Designing a nanobody against a DUF3127 domain-containing protein from Flavobacteriales

Target sequence: MKNLEATGTIVRVLETEVRGENQFKTRKVHLKTEEEYPQTIELQFTQGNVTLLDGKKEGDKVKITYNLKGKEYTKDGNPLVFNTLQGWKIEKLA

Starting nanobody, numbered sequentially along the chain: QVQLVESGGGSVQAGGSLRLSCAASGYDDDDYAIAWFRQAPGKGDERVAVISISNGIANYADSVKGRFTISQDNAKNTVYLQMNSLKPEDTALYYCASYDLTFPVDIYDNWGQGTQVTVSS

Predicted complex (target, then binder):
């Protein structure tokens, strides 16, 4: 699931987080989609890509290119799934 | 598909050294970690070392700190475990395993077959 695109208006850019012993950097952005029934979605930018969100702010119209990622695992015999939208490119449109 | 293949196991006298290799393929980015686990006879699994592929940060179990070093090659497709000052207690099946760092859980979802390390006194 590569090169998916979402266009919308930034609702908020969250602070960079550093997670766990691996010091994994992630930074989330909330985007209100451009459609008849808008949806607010969360995308994460990871490691060096966290800097792509520098200078982006609420109200910016952007196009974000992302991967849809998922992880299945089993806990006590039950299947569980995590999903994330991993952004790797962001373009300010206006 | 992700594959992990270990090599480099064998027998050595106490005080000796071995280097294990974990060849990784099938990843499409560097946002994962590779760890070495060991299972000694009659014991549960112990994670001895882990390396984050994208930034090279490594962590070690107290039992091996100062004796083992985890590293990766320049192409980031092979992870090594350099084991120095080996003790009989290090005798175990050694496995590499990986997990995707983009999720907020550390669930190892890819495992190698394992390579035996035997340390004689």
């Amino acid at each position: 699931m590569k090169n998916l695109e979402a266009t919308g208006t930034i609702v908020r850019v969250l602070e960079t987080e550093v997670r766990g012993e691996n010091q994994f950097k992630t930074r989330k952005v909330h985007l209100k989609t451009e459609e008849e029934y808008p949806q607010t979605i969360e995308l994460q930018f990871t490691q060096g890509n966290v800097t792509l969100l520098d200078g982006k702010k609420e109200g910016d119209k952007v196009k974000i290119t992302y991967n849809l990622k998922g992880k299945e695992y089993t806990k006590d015999g039950n299947p569980l799934v995590f999903n994330t939208l991993q952004g790797w490119k962001i373009e300010k449109l206006a | 598909q992700v594959q992990l293949v270990e090599s480099g196991g064998g027998s050595v006298q106490a005080g000796g050294s071995l280097r294990l290799s974990c060849a990784a393929s099938g990843y499409d980015d560097d946002d994962y970690a590779i760890a070495w686990f060991r299972q000694a006879p009659g014991k549960g699994d112990e994670r001895v070392a882990v390396i984050s592929i994208s930034n090279g940060i490594a962590n070690y179990a107290d039992s091996v700190k100062g004796r083992f070093t985890i590293s990766q090659d320049n192409a980031k497709n092979t992870v090594y475990l350099q084991m120095n000052s080996l003790k009989p207690e290090d005798t175990a099946l050694y496995y590499c395993a990986s997990y995707d760092l983009t999720f907020p859980v550390d669930i190892y979802d890819n495992w190698g077959q394992g390579t035996q390390v035997t340390v004689s006194s």

All structures and binding outcomes here came from computational prediction, and none was measured.

The first mutant combined Y99R, T102S and V105G in CDR3, and it ranked about level with the starting design. R99 gave up the tyrosine's hydrogen bond to target N22, and glycine removed the valine's contact with target F82. S102 kept the threonine's hydrogen bonds to target Q44 and K69 and added one from its backbone to target R19. Gains and losses may have cancelled, and the starting design remained the incumbent.

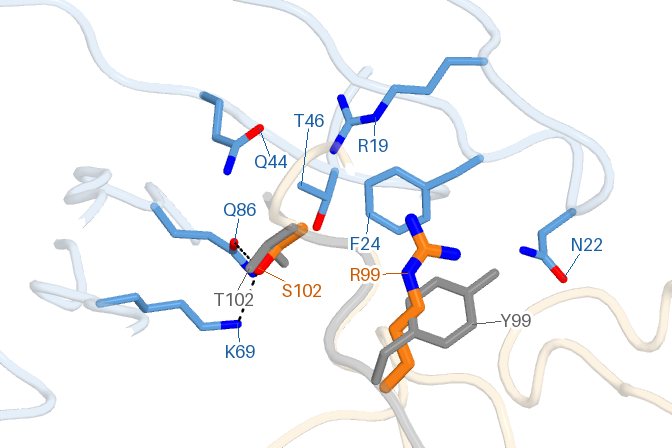
T102S and Y99R near target R19, N22, Q44 and K69, with old side chains in gray, new ones in orange and target residues in blue. Each close-up shows one of several predicted models, with close polar atoms joined by dashes; some don't hold up in repeat predictions, and the text doesn't count them.

Pairing V50I in CDR2 with T102S gave a mutant that came out ahead in the prediction. Position 50 only grazed target E21 and N22 with either side chain, and S102 made the same hydrogen bonds to target Q44 and K69 as threonine had. Binder D28 and N59 actually lost packing against target K2 and E21, respectively, so the contacts did not explain the gain. Both replacements were carried forward.

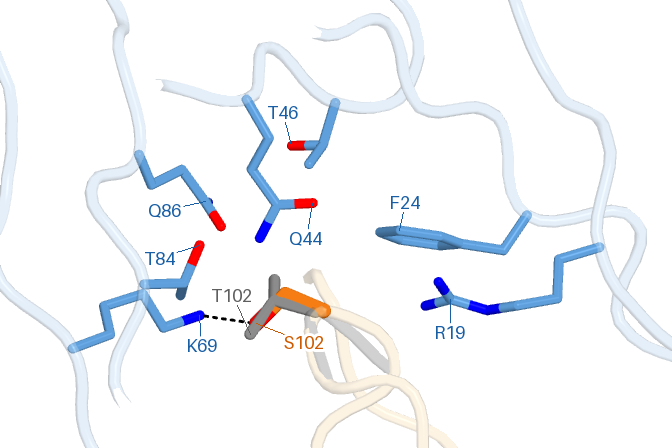
T102S among target R19, F24, Q44, K69 and Q86.

D29L in CDR1 together with L101T in CDR3 ranked far worse than the new incumbent. Leucine could not replace the salt bridge from D29 to target K69 and found no lasting partner. T101 kept its backbone hydrogen bond to target R19 and its contact with F24, but the shorter side chain no longer lay against target N22. Binder S52 and Y99 lost their hold on N22 as well. Either replacement could have been responsible.

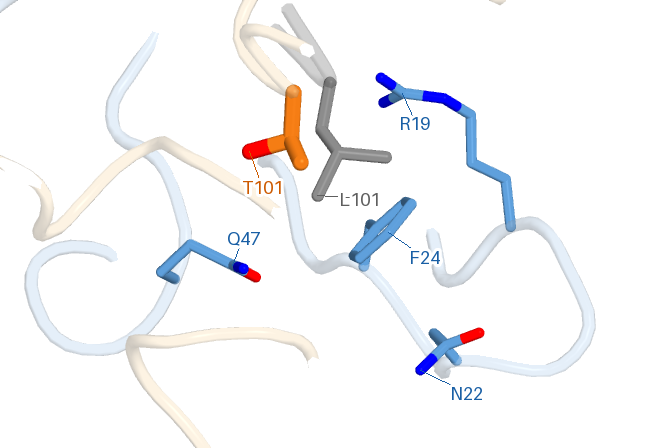
L101T beside target R19, N22 and F24.

A mutant carrying S52Y and S54A in CDR2 and P104A in CDR3 fell far behind in the prediction. Y52 reached target E21 and hydrogen-bonded to it, but binder N59 lost its bond to that residue's backbone. A54 had no hydroxyl to bond with target Q47, and A104 lost the proline's contact with target F82. Removing proline may also have loosened the loop. The tyrosine's new contacts evidently did not rescue the combination.

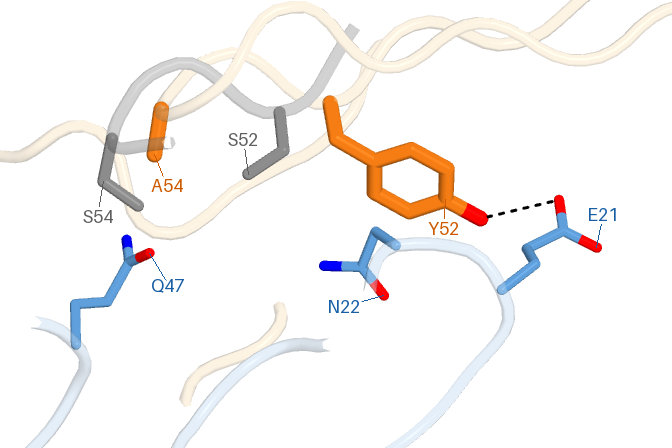
S52Y and S54A with target E21, N22 and Q47.

D31F in CDR1 with S102E also ranked far worse. F31 rested against target F24, T46 and Q47 but could not make the aspartate's hydrogen bonds to T46 and Q86. E102 formed a salt bridge with target K69 and a hydrogen bond to Q86, while binder D100 switched its salt bridge from K69 to target K71. The glutamate may have displaced existing partners more than it added anything, although its effect could not be separated from that of F31.

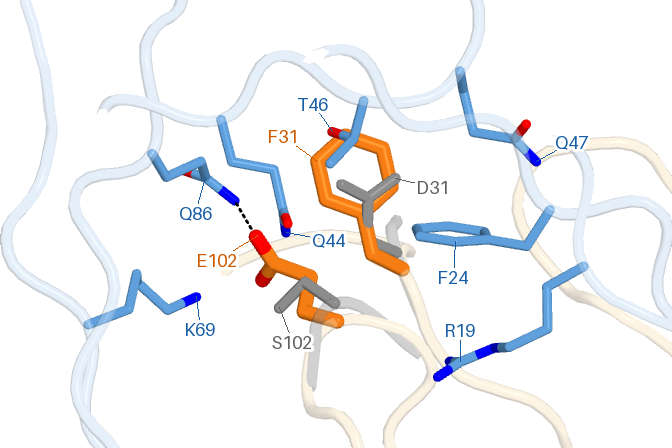
S102E and D31F near target F24, T46, K69 and Q86.

With S52A, V105I and I107E, the mutant came out ahead in the prediction. A52 sat against target N22 as serine had, suggesting that the hydroxyl was dispensable. I105 kept the valine's contacts with target K71 and F82 and extended to Y73, a surface of rings and lysine methylenes that suits a hydrophobic side chain. E107 preserved the backbone hydrogen bond to target K71 and the contact with Y73, and binder D28 gained a salt bridge to target K2. No single replacement could be credited, and all three entered the incumbent.

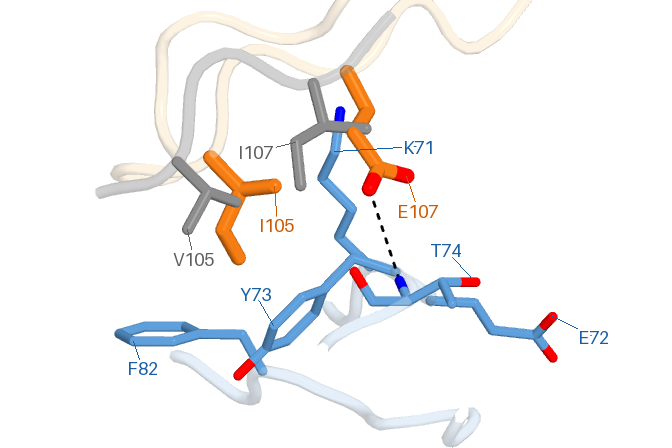
V105I and I107E along target K71, Y73 and F82.

The CDR3 pair P104Y and D109R ranked far worse. The prediction could not place this mutant reliably on the target, so there were no new contacts to interpret. In the incumbent, P104 lay against target F82 and D109 formed a salt bridge with target K71. A bulky ring in place of proline could have disturbed the loop, and a positive charge facing a lysine could have been repelled.

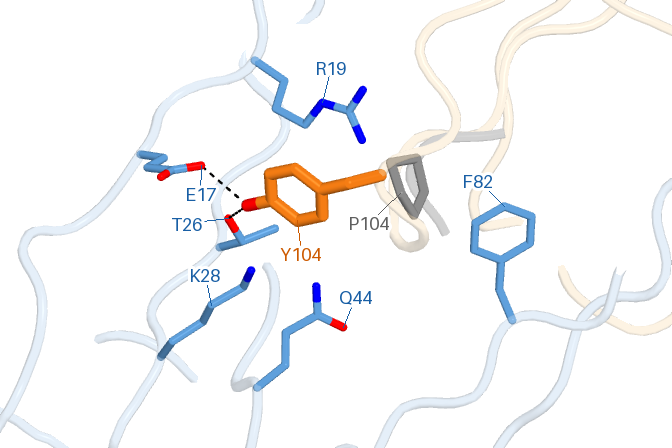
Position 104, the site of P104Y, with target R19, Q44 and F82.

Y99R, now made on its own, ranked better than the incumbent. The hydrogen bond to target N22 disappeared again, and arginine only brushed target E21, N22 and K71. Nearby, binder I57 gained packing and a backbone hydrogen bond with N22, while L101 lost contact with N22 and F103 lost its backbone bond to target R19. The benefit may therefore have been indirect, with CDR2 settling more closely against the target loop. The earlier tie had involved other replacements and a different background. R99 was kept.

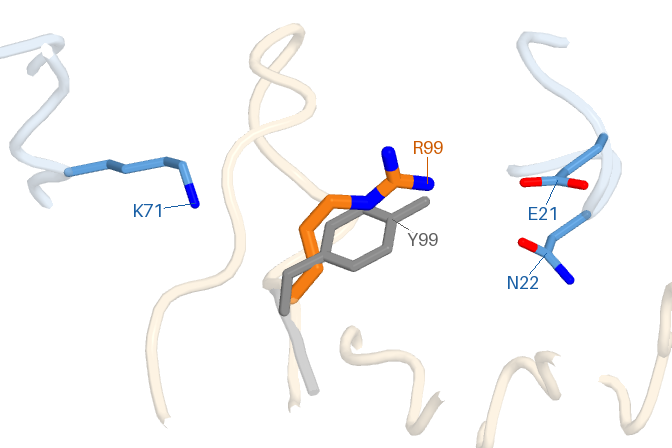
Y99R near target E21, N22 and K71.

Next came S54A with the reversions S102T and I105V, a mutant that finished far behind in the prediction. T102 and V105 touched the same target residues as the side chains they replaced. The clearest change was that A54 stayed against target Q47 without hydrogen-bonding to it. That made the missing hydroxyl a plausible cause, but the mutant also undid replacements from two earlier improvements, and subtler differences in fit may have mattered.

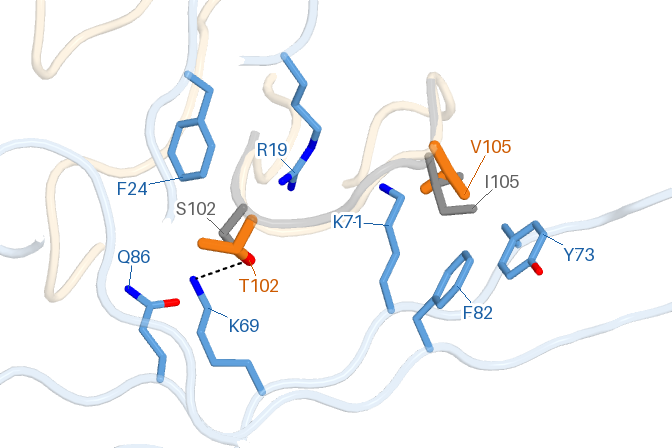
S102T and I105V with target F24, K69, K71, Y73 and F82.

The single replacement D109V ranked far worse. Valine lost the salt bridge to target K71 and made only a glancing contact with Y73. Binder D100 picked up a bridge to K71, but E107 lost its hydrogen bonds to target K71 and T74, and S102 lost its backbone bond to target R19. Since nothing else was replaced, this was good evidence that D109 mattered, probably because its charge pairing helped hold the neighboring stretch of CDR3 against the target strand.

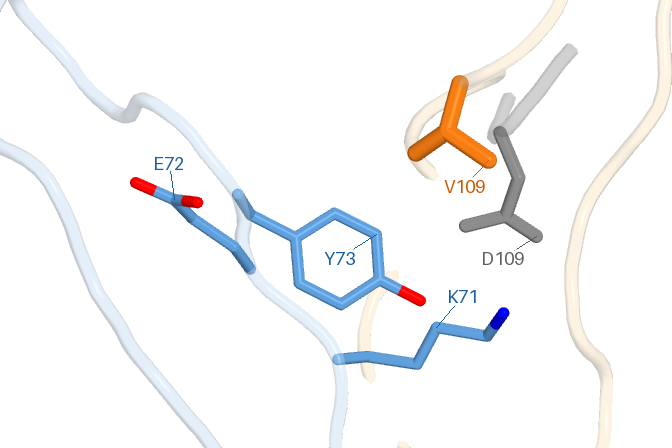
D109V beside target K71, E72 and Y73.

D30L in CDR1 left the ranking essentially unchanged. Neither aspartate nor leucine made a persistent contact with the target, which probably explains why so large a change in chemistry was tolerated between the contacting residues D29 and D31. The incumbent kept D30.

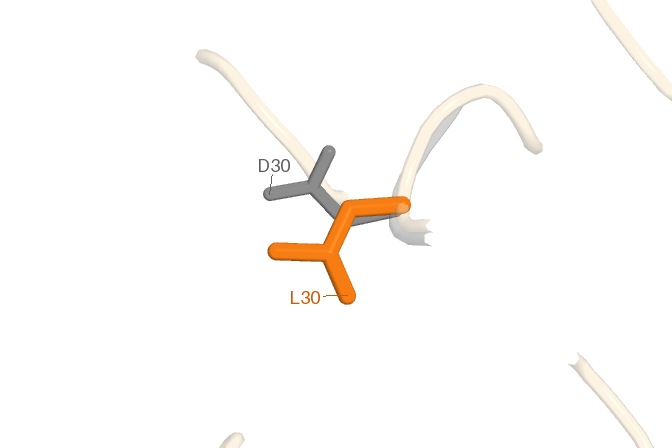
D30L, with no target residue close enough to be drawn.

Combining S54T, N59F and I105L put the mutant far behind in the prediction. T54 still had a hydroxyl but did not hydrogen-bond to target Q47. F59 stayed against target E21 without the asparagine's bond to its backbone. L105 touched target K71, Y73 and F82 as isoleucine had, yet binder S102 lost contacts with target R19 and F24, and E107 lost its bond to target T74. The missing CDR2 hydrogen bonds or a shift in CDR3 could each have contributed.

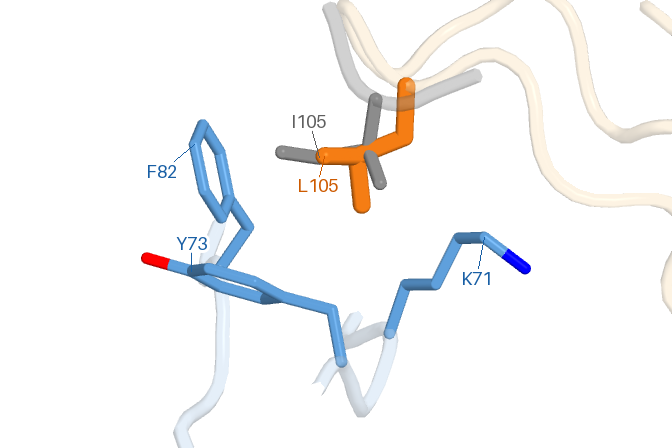
I105L against target K71, Y73 and F82.

I57L in CDR2 ranked worse. Leucine still lay against target N22 and Q23, but the backbone hydrogen bond to N22 was gone, and binder L101 regained its contact there. Isoleucine branches closer to the main chain than leucine, which may have helped position the backbone for that bond. The result fitted the idea that Y99R had helped through I57.

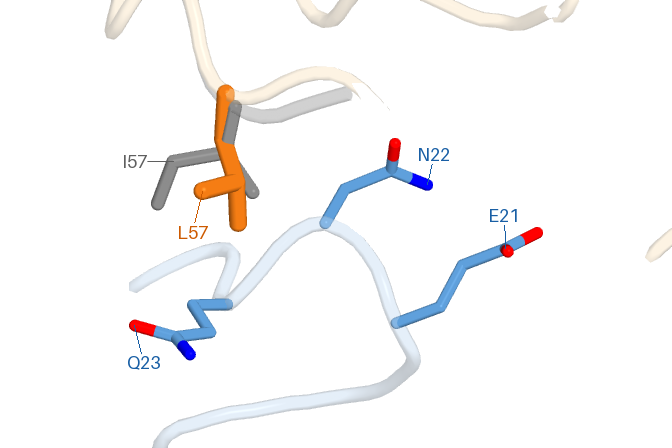
I57L next to target E21, N22 and Q23.

The mutant with D29R, S54I and F103Y came out far behind in the prediction. R29 reversed the charge that had paired with target K69 and made no stable contact, although binder D31 formed a bridge to that lysine. I54 lost the hydrogen bond to target Q47. In CDR3, Y103 kept the phenylalanine's contacts with target K69, G70, K71, F82 and T84 and added a hydrogen bond to the G70 backbone. Any benefit or cost of tyrosine was obscured by the accompanying replacements.

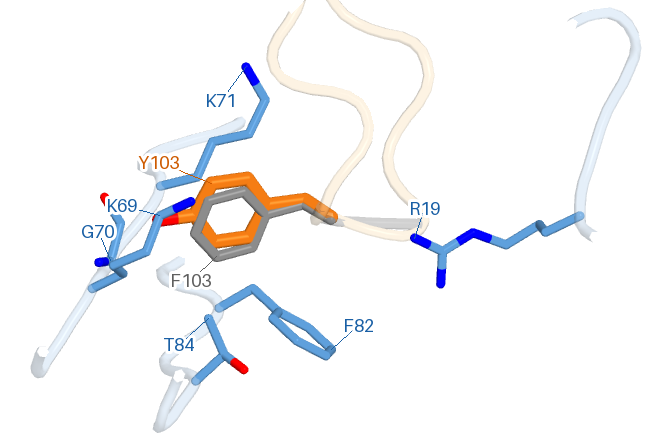
F103Y among target K69, G70, K71, F82 and T84.

D31Y alone ranked worse than the incumbent. The aspartate had lain against target F24 and T46 and hydrogen-bonded to T46 and Q86. Tyrosine instead leaned on target K69 and Q86 without those bonds, and binder D29 lost its salt bridge to K69. Together with the earlier D31F mutant, this suggested that a compact hydrogen-bond acceptor suited the site better than an aromatic ring.

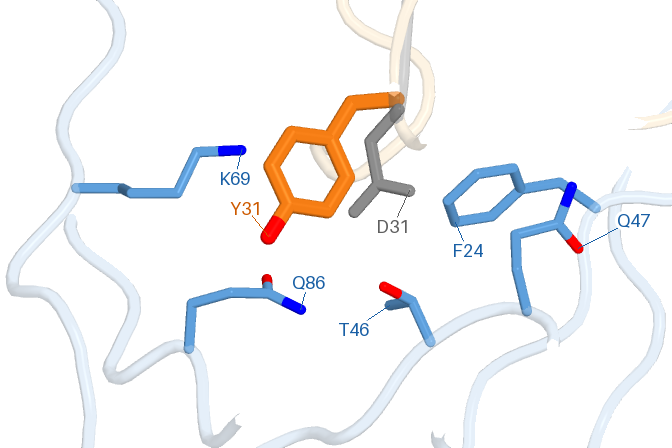
D31Y with target F24, T46, K69 and Q86.

A mutant with D28S in CDR1, I50S and I105S ranked far worse. Positions 28 and 50 had only marginal target contact before and after. S105, however, lost target Y73 and scarcely reached K71 and F82, while binder E107 also lost its packing against Y73 and I57 its bond to target N22. Stripping the hydrophobic contact at 105 was a plausible cause, though glycine there had been part of a tie earlier, and serine at 50 may have disturbed the nanobody's own packing.

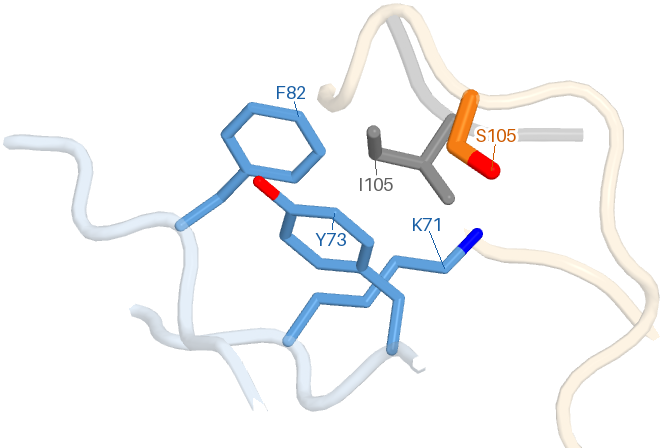
I105S facing target K71, Y73 and F82.

The best design overall carried V50I, S52A, Y99R, T102S, V105I and I107E. It ranked far better than the starting nanobody, and its interface was predicted with confidence.

Final sequence: QVQLVESGGGSVQAGGSLRLSCAASGYDDDDYAIAWFRQAPGKGDERVAIIAISNGIANYADSVKGRFTISQDNAKNTVYLQMNSLKPEDTALYYCASRDLSFPIDEYDNWGQGTQVTVSS

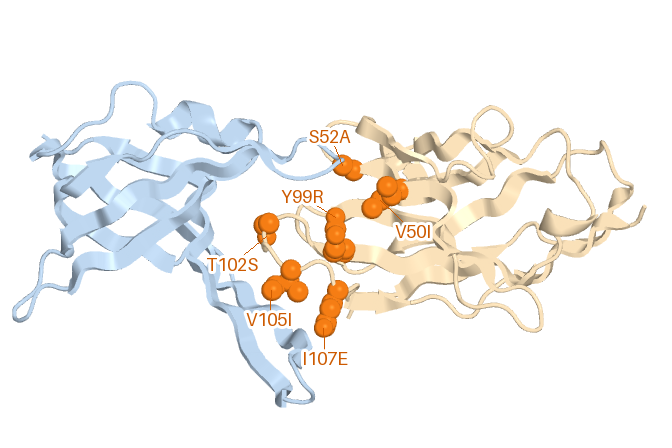
The whole final complex, with the target in pale blue, the binder in pale orange and side chains that differ from the start as orange spheres.

For this target, the predictions favored a CDR3 with hydrophobic side chains on the strand surface and acidic partners for its lysines. Binder F103, P104 and I105 covered the patch around target K71, Y73 and F82, and L101 met target F24. The small, polar S102 hydrogen-bonded to target R19, Q44 and K69. Binder D29 and D100 paired with target K69, and D109 with K71. Around the target loop from E21 to Q23, the favored design had a small residue at 52, isoleucine at 57, asparagines at 55 and 59, and framework R47 bridging to E21, with arginine preferred to tyrosine at 99.

Single replacements gave the firmest warnings: the predictions favored keeping the acid at 109, aspartate over a ring at 31, and isoleucine over leucine at 57. Every mutant that removed D29, S54 or P104, or moved away from I105 once it was in place, also ranked far worse, though always alongside other replacements. In general, the predictions disfavored trading a well-placed hydrogen bond or salt bridge for extra bulk.